# Reshaping a minibinder against a halobacterial output domain

The target is a halobacterial output domain-containing protein from an Actinomycetes bacterium, possibly just one domain of it: MTEAREARLAHNESVFRTVNESINGIAIALGGDQPYEFICECSTSDCFERLVLTLAEYEHVRADGAYFLLAAGHEDIEVELVVETHDAYVIVEKDGVAGLAAHDADPRA

The starting binder has 66 residues: QPPASEDEETRRFVIRALAIAYIIVKRNGGDIDEEEVIREFLEEGLIEEEDVRELREAIAEELARQ

Predicted starting complex, target first:
């Protein structure tokens, strides 16, 4: 995988992170502590897997700009480090060139 | 040079993801204004003005799939 391809994939994943941030922002305005559906942030073009997290769980994912929310089994260990494993989802960390691009594209930065 | 089809494929994928995000929020959050959400997506740079019609179509299609 080339560095340019890695940066392009990280950009696409950052778009889906931004989509999940929009879901989170609207859910916060509605209130409550019930779980909400978020979208898997893998870069696969066919993936619209929905992941159920509470707002507190989602905020934990956003604690680092290189952390991404993926459906379990959707991680690519060649470019991602699994930092947490849950039944239905994993939290991964982008590293190297992909991690720098992910930090630069972080909507909370 | 990346082929134009990759950029177009990415654009269509993003539009569908945004349509699904709207439906997720509407289903879980009650009365939300579709036009307000579309405006937010535009302000965030997730789509361009030229994509708004296609986004509205995608929302209608995702609602029909339920």
């Amino acid at each position: 995988m080339t560095e340019a391809r890695e940066a392009r994939l990280a950009h696409n994943e950052s778009v889906f992170r931004t989509v999940n941030e929009s879901i989170n922002g609207i859910a916060i305005a509605l209130g409550g502590d019930q779980p909400y559906e978020f979208i898997c942030e893998c870069s696969t073009s066919d993936c619209f897997e929905r992941l159920v997290l509470t707002l507190a769980e989602y905020e934990h994912v956003r604690a680092d700009g290189a952390y991404f929310l993926l459906a379990a089994g959707h991680e690519d260990i060649e470019v991602e480090l699994v930092v947490e494993t849950h039944d239905a989802y994993v939290i991964v960390e982008k590293d190297g060139v992909a991690g720098l691009a992910a930090h630069d594209a972080d909507p909370r930065a | 040079q990346p082929p134009a089809s990759e950029d177009e494929e990415t654009r269509r994928f993003v539009i569908r993801a945004l349509a699904i995000a709207y439906i997720i929020v509407k289903r879980n959050g009650g009365d939300i204004d579709e036009e307000e959400v579309i405006r937010e997506f535009l302000e965030e740079g997730l789509i361009e003005e030229e994509d708004v019609r296609e986004l509205r179509e995608a929302i209608a299609e995702e609602l029909a799939r339920q």

The site combines a target helix, carrying Val15, Phe16, Val19, Ile23 and Ile26, with strand residues Tyr36, Glu37, Ile39 and Arg50 and a loop bearing Phe48. The binder lays its first helix along this largely hydrophobic surface.

All structures and binding changes here are computed from predicted interfaces, not measured. Each round applies its swaps to the reference, the best design so far.

## Round 1: E9T/I24Y/V25Y

On the binder's first helix, Glu9 grazes target Ser45, Ile24 rests on target Ile23, Glu37, Ile39 and Arg50, and Val25 meets target Ile23 and Ile26. Introduced into the binder, E9T/I24Y/V25Y compromises predicted affinity.

No reliable pose emerges, perhaps because adjacent tyrosines crowd target Ile23. The starting design remains the reference.

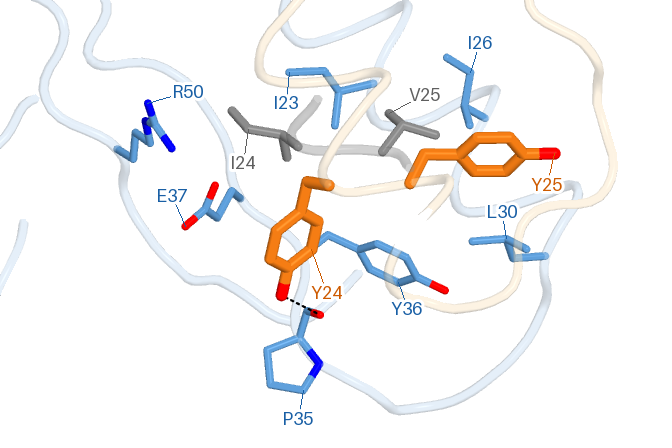
I24Y and V25Y near target Ile23, Ile26 and Glu37, with old side chains gray, new ones orange and target residues blue. Only one of the repeated predictions is pictured each time, with dashes for its possible hydrogen bonds; only those that persist from model to model count as bonds in the text.

## Round 2: V25M/F41W

Binder Val25 lies against target Ile23 and Ile26, while Phe41, on the binder's second helix, brushes target Ser22. With V25M/F41W, modelled binding gets better, and this becomes the reference.

Met25 keeps both isoleucines and reaches target Ser22, to which Trp41 makes a hydrogen bond. Either methionine's flexible reach or the indole NH could explain the gain.

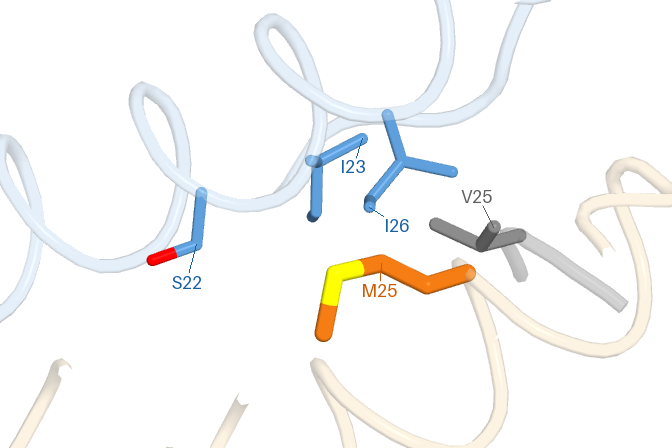
V25M beside target Ser22, Ile23 and Ile26.

## Round 3: P2W/W41L/L46S

Binder Pro2 has no steady partner, Trp41 bonds to target Ser22, and binder loop residue Leu46 covers target Val15 and Thr18. The change is P2W/W41L/L46S, and the predicted outcome is a steep decline.

The variant cannot be placed with confidence. Leucine cannot make the indole's hydrogen bond, and serine probably gives up the loop's hydrophobic packing.

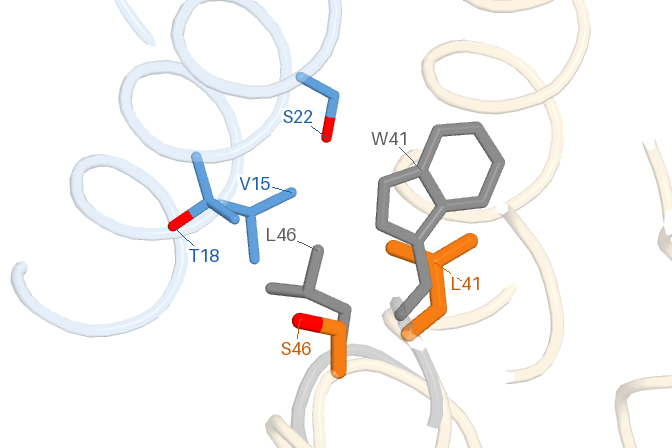
L46S and W41L, laid onto the earlier design's pose, with target Val15, Thr18 and Ser22.

## Round 4: A17D/I24V

Binder Ala17 faces target Phe16 and Phe48, and Ile24 touches target Ile23, Glu37 and Ile39. The binder bearing A17D/I24V is expected to engage less tightly than the reference.

Asp17 loses target Phe48, Val24 trades target Ile39 for Arg50, and binder Phe13 comes off target Phe16. Desolvating a carboxylate between aromatic rings is a likely cost, though the shorter valine may contribute.

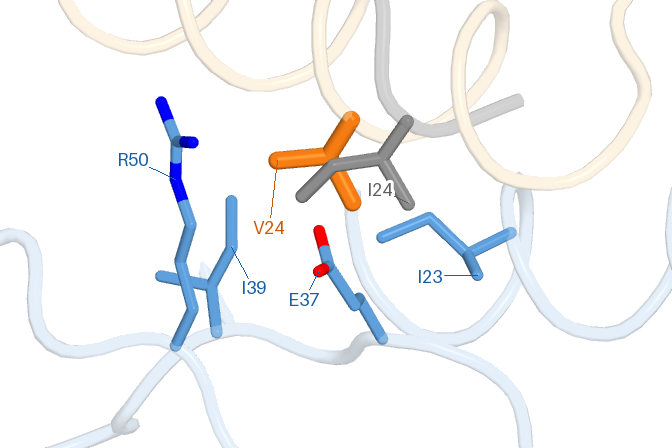
I24V among target Ile23, Glu37, Ile39 and Arg50.

## Round 5: A21F/N28Y/L46V

Binder Ala21 sits against target Val19 and Ile23, Asn28 against target Tyr36, and Leu46 against target Val15 and Thr18. In the prediction, the A21F/N28Y/L46V mutant looks like a step backward.

There is no dependable pose to inspect, but a phenyl ring may well overfill the space that alanine occupies.

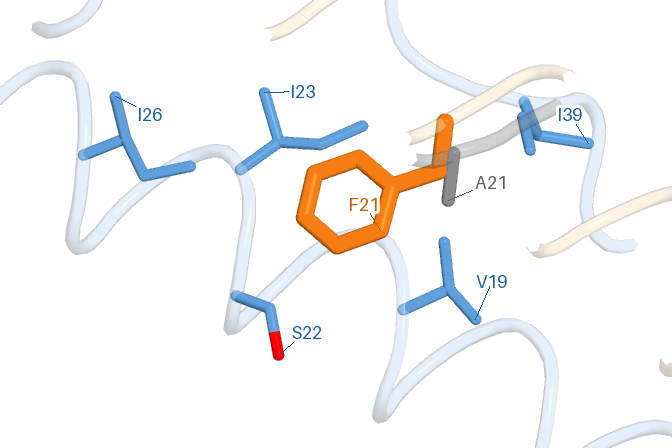
A21F with target Val19, Ile23 and Ile39.

## Round 6: E6Y/M25L/L46D

Binder Glu6 skims target Arg8, Met25 spans target Ser22, Ile23 and Ile26, and Leu46 covers target Val15 and Thr18. Introducing E6Y/M25L/L46D gives a lower computed affinity.

Tyr6 settles against target Arg8, but Leu25 loses target Ser22, Asp46 only grazes target Thr18, and binder Ile32 leaves target Ile26. The lost packing seems to outweigh the gain.

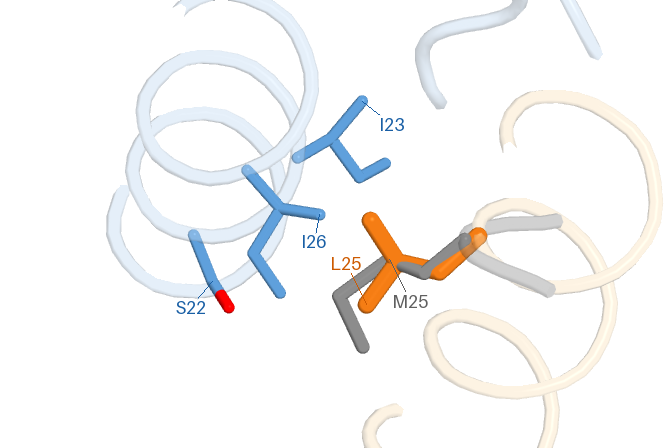
M25L alongside target Ser22, Ile23 and Ile26.

## Round 7: V14Y/L46Y

Binder Val14 and Leu46 share target Val15, with the leucine also on target Thr18. When it comes to V14Y/L46Y, predicted binding gets worse.

Tyr14 holds target Val15, but Tyr46 retains only target Thr18, and binder Ile24 loses target Ile39. Two large rings around one valine may nudge the binder out of position.

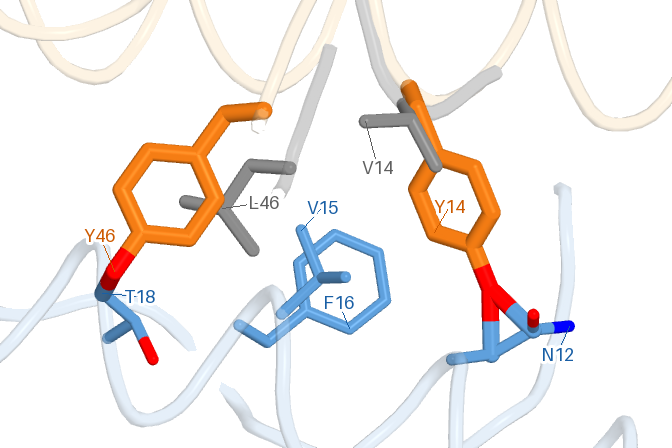
L46Y and V14Y around target Asn12, Val15, Phe16 and Thr18.

## Round 8: N28V/W41M

Binder Asn28 touches target Tyr36, and Trp41 bonds to target Ser22. The swaps are N28V/W41M, and the computed outcome is essentially no change, so the reference stays.

Val28 adds target Ile26 and Ala27, while Met41 finds no steady partner and binder Val14 loses target Val15. Better packing at position 28 plausibly offsets those losses.

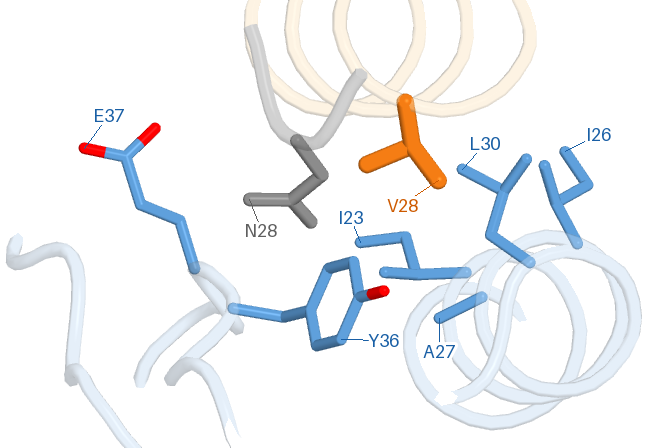
N28V near target Ile26, Ala27 and Tyr36.

## Round 9: A17V/N28I/W41Q

Binder Ala17 contacts target Phe16 and Phe48, Asn28 meets target Tyr36, and Trp41 bonds to target Ser22. The binder bearing A17V/N28I/W41Q is predicted to engage more tightly than the reference and replaces it.

Ile28 reaches target Ile26, Ala27, Leu30 and Tyr36, Val17 keeps both phenylalanines, and binder Glu6 gains a salt bridge to target Arg5. Binder Val14 shifts from target Val15 to Phe16. Gln41 has no steady contact, and binder Ala21 and Ile32 lose target Val19 and Ile26, respectively. Added hydrophobic bulk at positions 17 and 28 probably more than compensates.

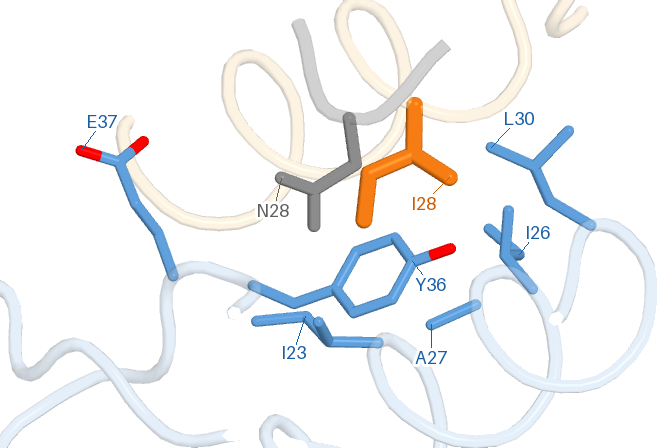
N28I among target Ile26, Ala27, Leu30 and Tyr36.

## Round 10: E9Y/K26R/I28N

Binder Glu9 and Lys26 lack steady partners, whereas Ile28 occupies the patch beside target Tyr36. Honestly, the modelled E9Y/K26R/I28N mutant looks like a step backward.

Tyr9 and Arg26 stay unengaged. Asn28 gives up target Ile26, Ala27 and Leu30, the likeliest cause, even though binder Ile32 regains target Ile26.

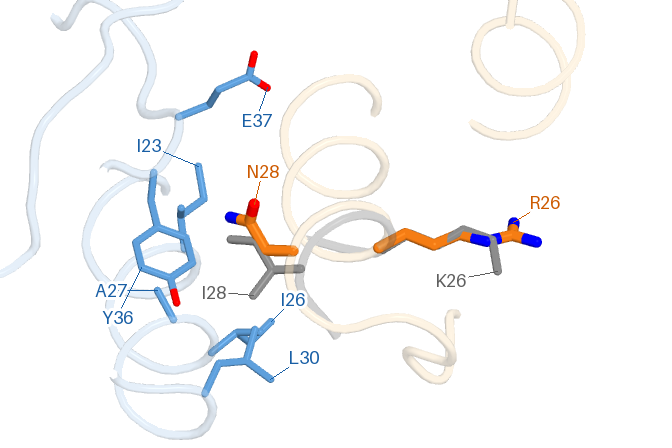
I28N and K26R, shown with target Ile26, Ala27, Leu30 and Tyr36.

## Round 11: R16Y/I28V/L46E

Binder Arg16 leans on target Phe48, Ile28 on the target's Tyr36 patch, and Leu46 on target Val15 and Thr18. Introduced together, R16Y/I28V/L46E leaves predicted affinity badly compromised.

The pose is too uncertain to read. Since Val28 is tolerated in round 8, suspicion falls more on the charge replacing leucine or the ring at position 16.

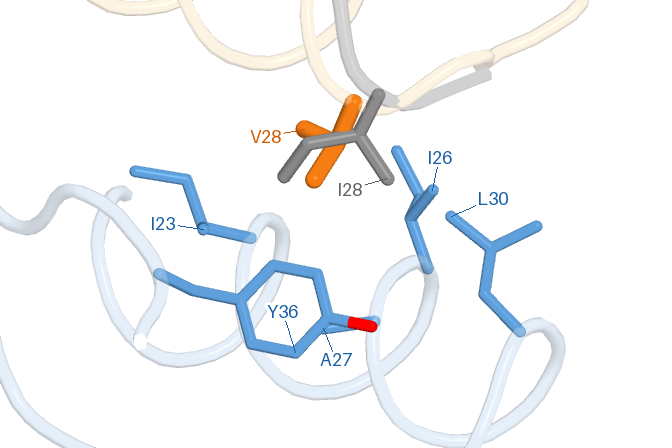
I28V beside target Ile26, Ala27, Leu30 and Tyr36.

## Round 12: M25W/I32M

Binder Met25 spans target Ser22, Ile23 and Ile26, and Ile32, in a binder loop, just brushes target Ile26. With M25W/I32M, modelled binding gets much worse.

Trp25 keeps methionine's partners and adds a hydrogen bond to target Ser22, while Met32 makes no steady contact. Packing shifts along the helix, perhaps to accommodate the indole, but the contacts do not explain so large a drop.

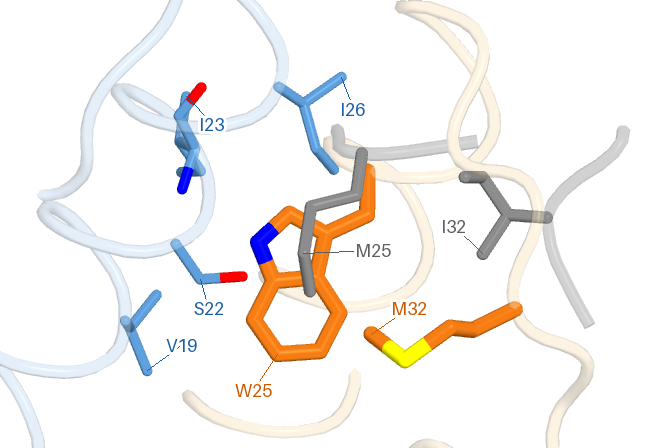
M25W and I32M with target Ser22, Ile23 and Ile26.

## Round 13: R16Q/M25R/G29N

Binder Arg16 rests on target Phe48, Met25 lies across target Ser22, Ile23 and Ile26, and Gly29 grazes that last isoleucine. The change is R16Q/M25R/G29N, and the expected outcome for binding is a decline.

Those partners persist, with Asn29 now against target Ile26, though binder Ile24 loses target Arg50 amid other shifts. Arg25 may pay for bringing charge against two isoleucines.

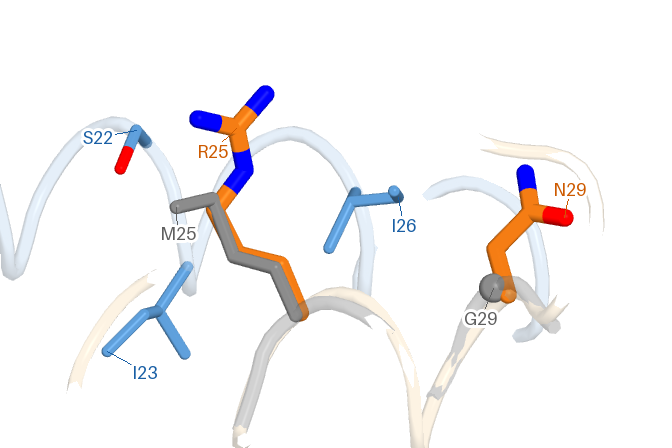
M25R and G29N near target Ser22, Ile23 and Ile26.

## Round 14: Q1N/V14A/K26R

Of binder Gln1, Val14 and Lys26, only the valine has a steady partner, target Phe16. The binder bearing Q1N/V14A/K26R is predicted to engage about as tightly as the reference, which is kept.

Ala14 still touches that ring, the other two remain unengaged, and binder Val17 and Leu18 pick up target Ile39 and Val19, respectively. Valine's extra methyl groups apparently add little at position 14.

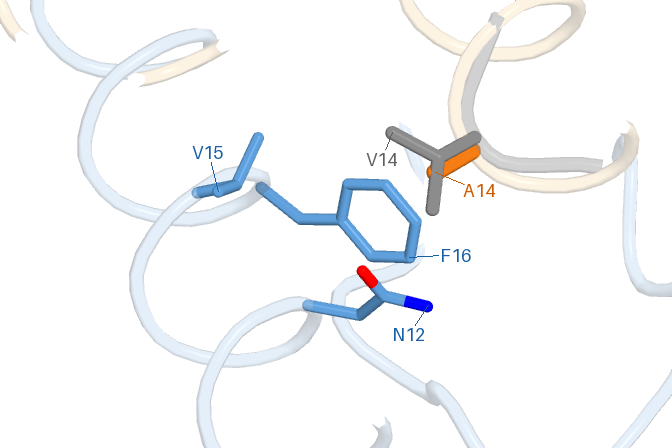
V14A beside target Asn12, Val15 and Phe16.

## Round 15: R16V/I24M

Binder Arg16 contacts target Phe48, and Ile24 meets target Ile23, Glu37 and Arg50. As computed, the R16V/I24M mutant looks like a setback.

Val16 keeps its partner and Met24 adds target Phe38 and Ile39, while binder Val14 loses target Phe16. The contacts offer no clear explanation, though valine is a poorer helix former than arginine.

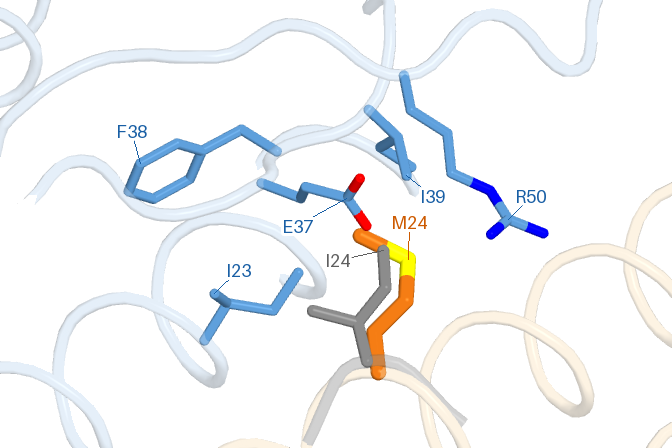
I24M among target Ile23, Glu37, Phe38, Ile39 and Arg50.

## Round 16: T10I/F13Y/V14R

Binder Thr10 touches target Arg8, Phe13 lies between target Phe16 and the Ser45 to Phe48 loop, and Val14 also meets target Phe16. Introduced into the binder, T10I/F13Y/V14R improves predicted affinity and is carried forward.

Ile10 spreads over target Arg5, Arg8 and Leu9. Tyr13 adds target Thr44 and a hydrogen bond to the backbone of target Cys47. Arg14 leaves the phenylalanine for target His11, Asn12 and Val15, hydrogen bonding to the asparagine. Broader packing and well-placed polar groups probably both help.

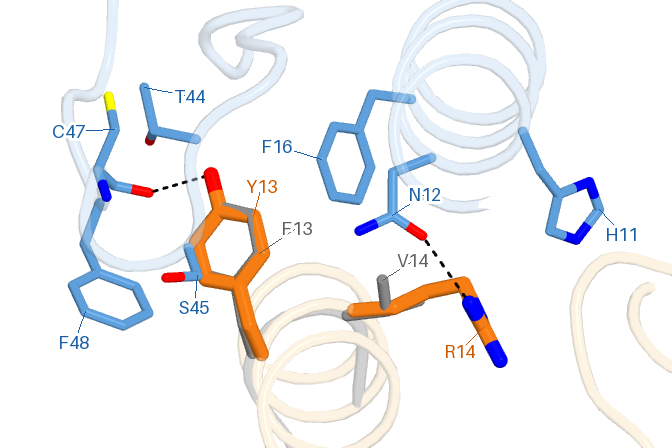
F13Y and V14R with target His11, Asn12, Phe16, Thr44 and Cys47.

## Round 17: Y13F/R14A/I28N

Binder Tyr13 and Arg14 hydrogen bond to target Cys47 and Asn12, respectively, while Ile28 contacts target Ile26, Ala27 and Tyr36. With Y13F/R14A/I28N, modelled binding gets far worse.

Phe13 stays against the target loop, Ala14 reaches only target Phe16, and Asn28 only target Tyr36. Losing both hydrogen bonds along with the packing at position 28 likely explains the fall.

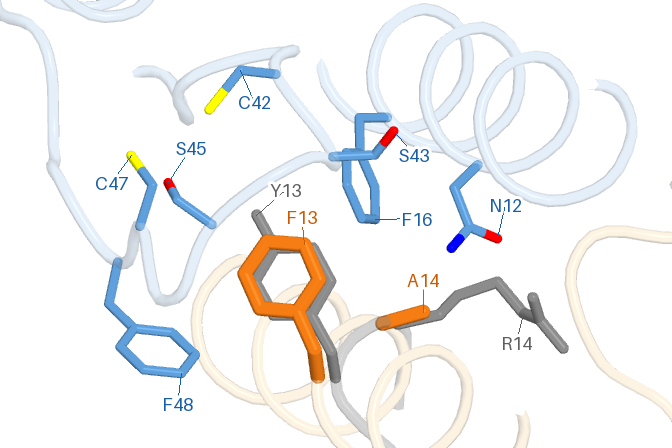
Y13F and R14A near target Asn12, Phe16, Cys47 and Phe48.

## What this target wants

The best design, from round 16, carries T10I/F13Y/V14R/A17V/V25M/N28I/F41Q. Its interface is confidently modelled, and it is predicted to bind far better than the start.

Its sequence is: QPPASEDEEIRRYRIRVLAIAYIIMKRIGGDIDEEEVIREQLEEGLIEEEDVRELREAIAEELARQ

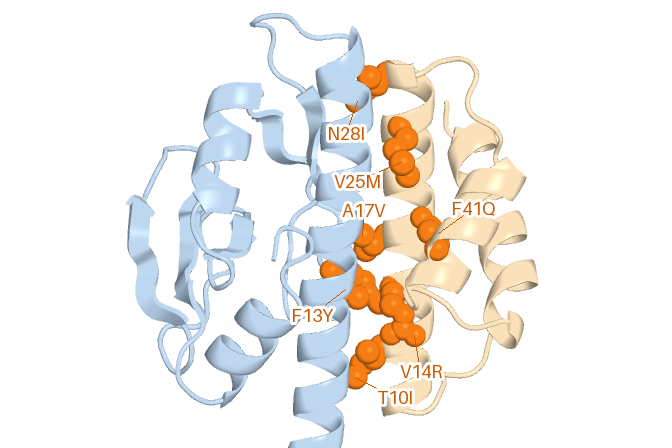
The final complex, target pale blue and binder pale orange, with side chains that differ from the start as orange spheres.

Because the swaps come in groups, individual preferences are inferences. The predictions favor a binder helix with a compact hydrophobic middle: Val17 against target Phe16, Ile39 and Phe48, supported by binder Leu18, Ile20, a small Ala21 and Ile24. Further along, they favor flexible Met25 over target Ser22, Ile23 and Ile26, and branched, nonpolar Ile28 beside target Tyr36.

Toward the binder's N-terminus, they favor Ile10 for packing and the hydrogen-bonding side chains of Tyr13 and Arg14. Binder Glu6, Asp7 and Arg27 add salt bridges to target Arg5, Arg8 and Glu37, respectively. Binder position 41 needs no steady contact, whereas every variant replacing Leu46 fares worse. The predictions argue against charge at binder positions 17, 25 and 46, aromatic bulk at 21, 24 and 25, and a return to asparagine at 28.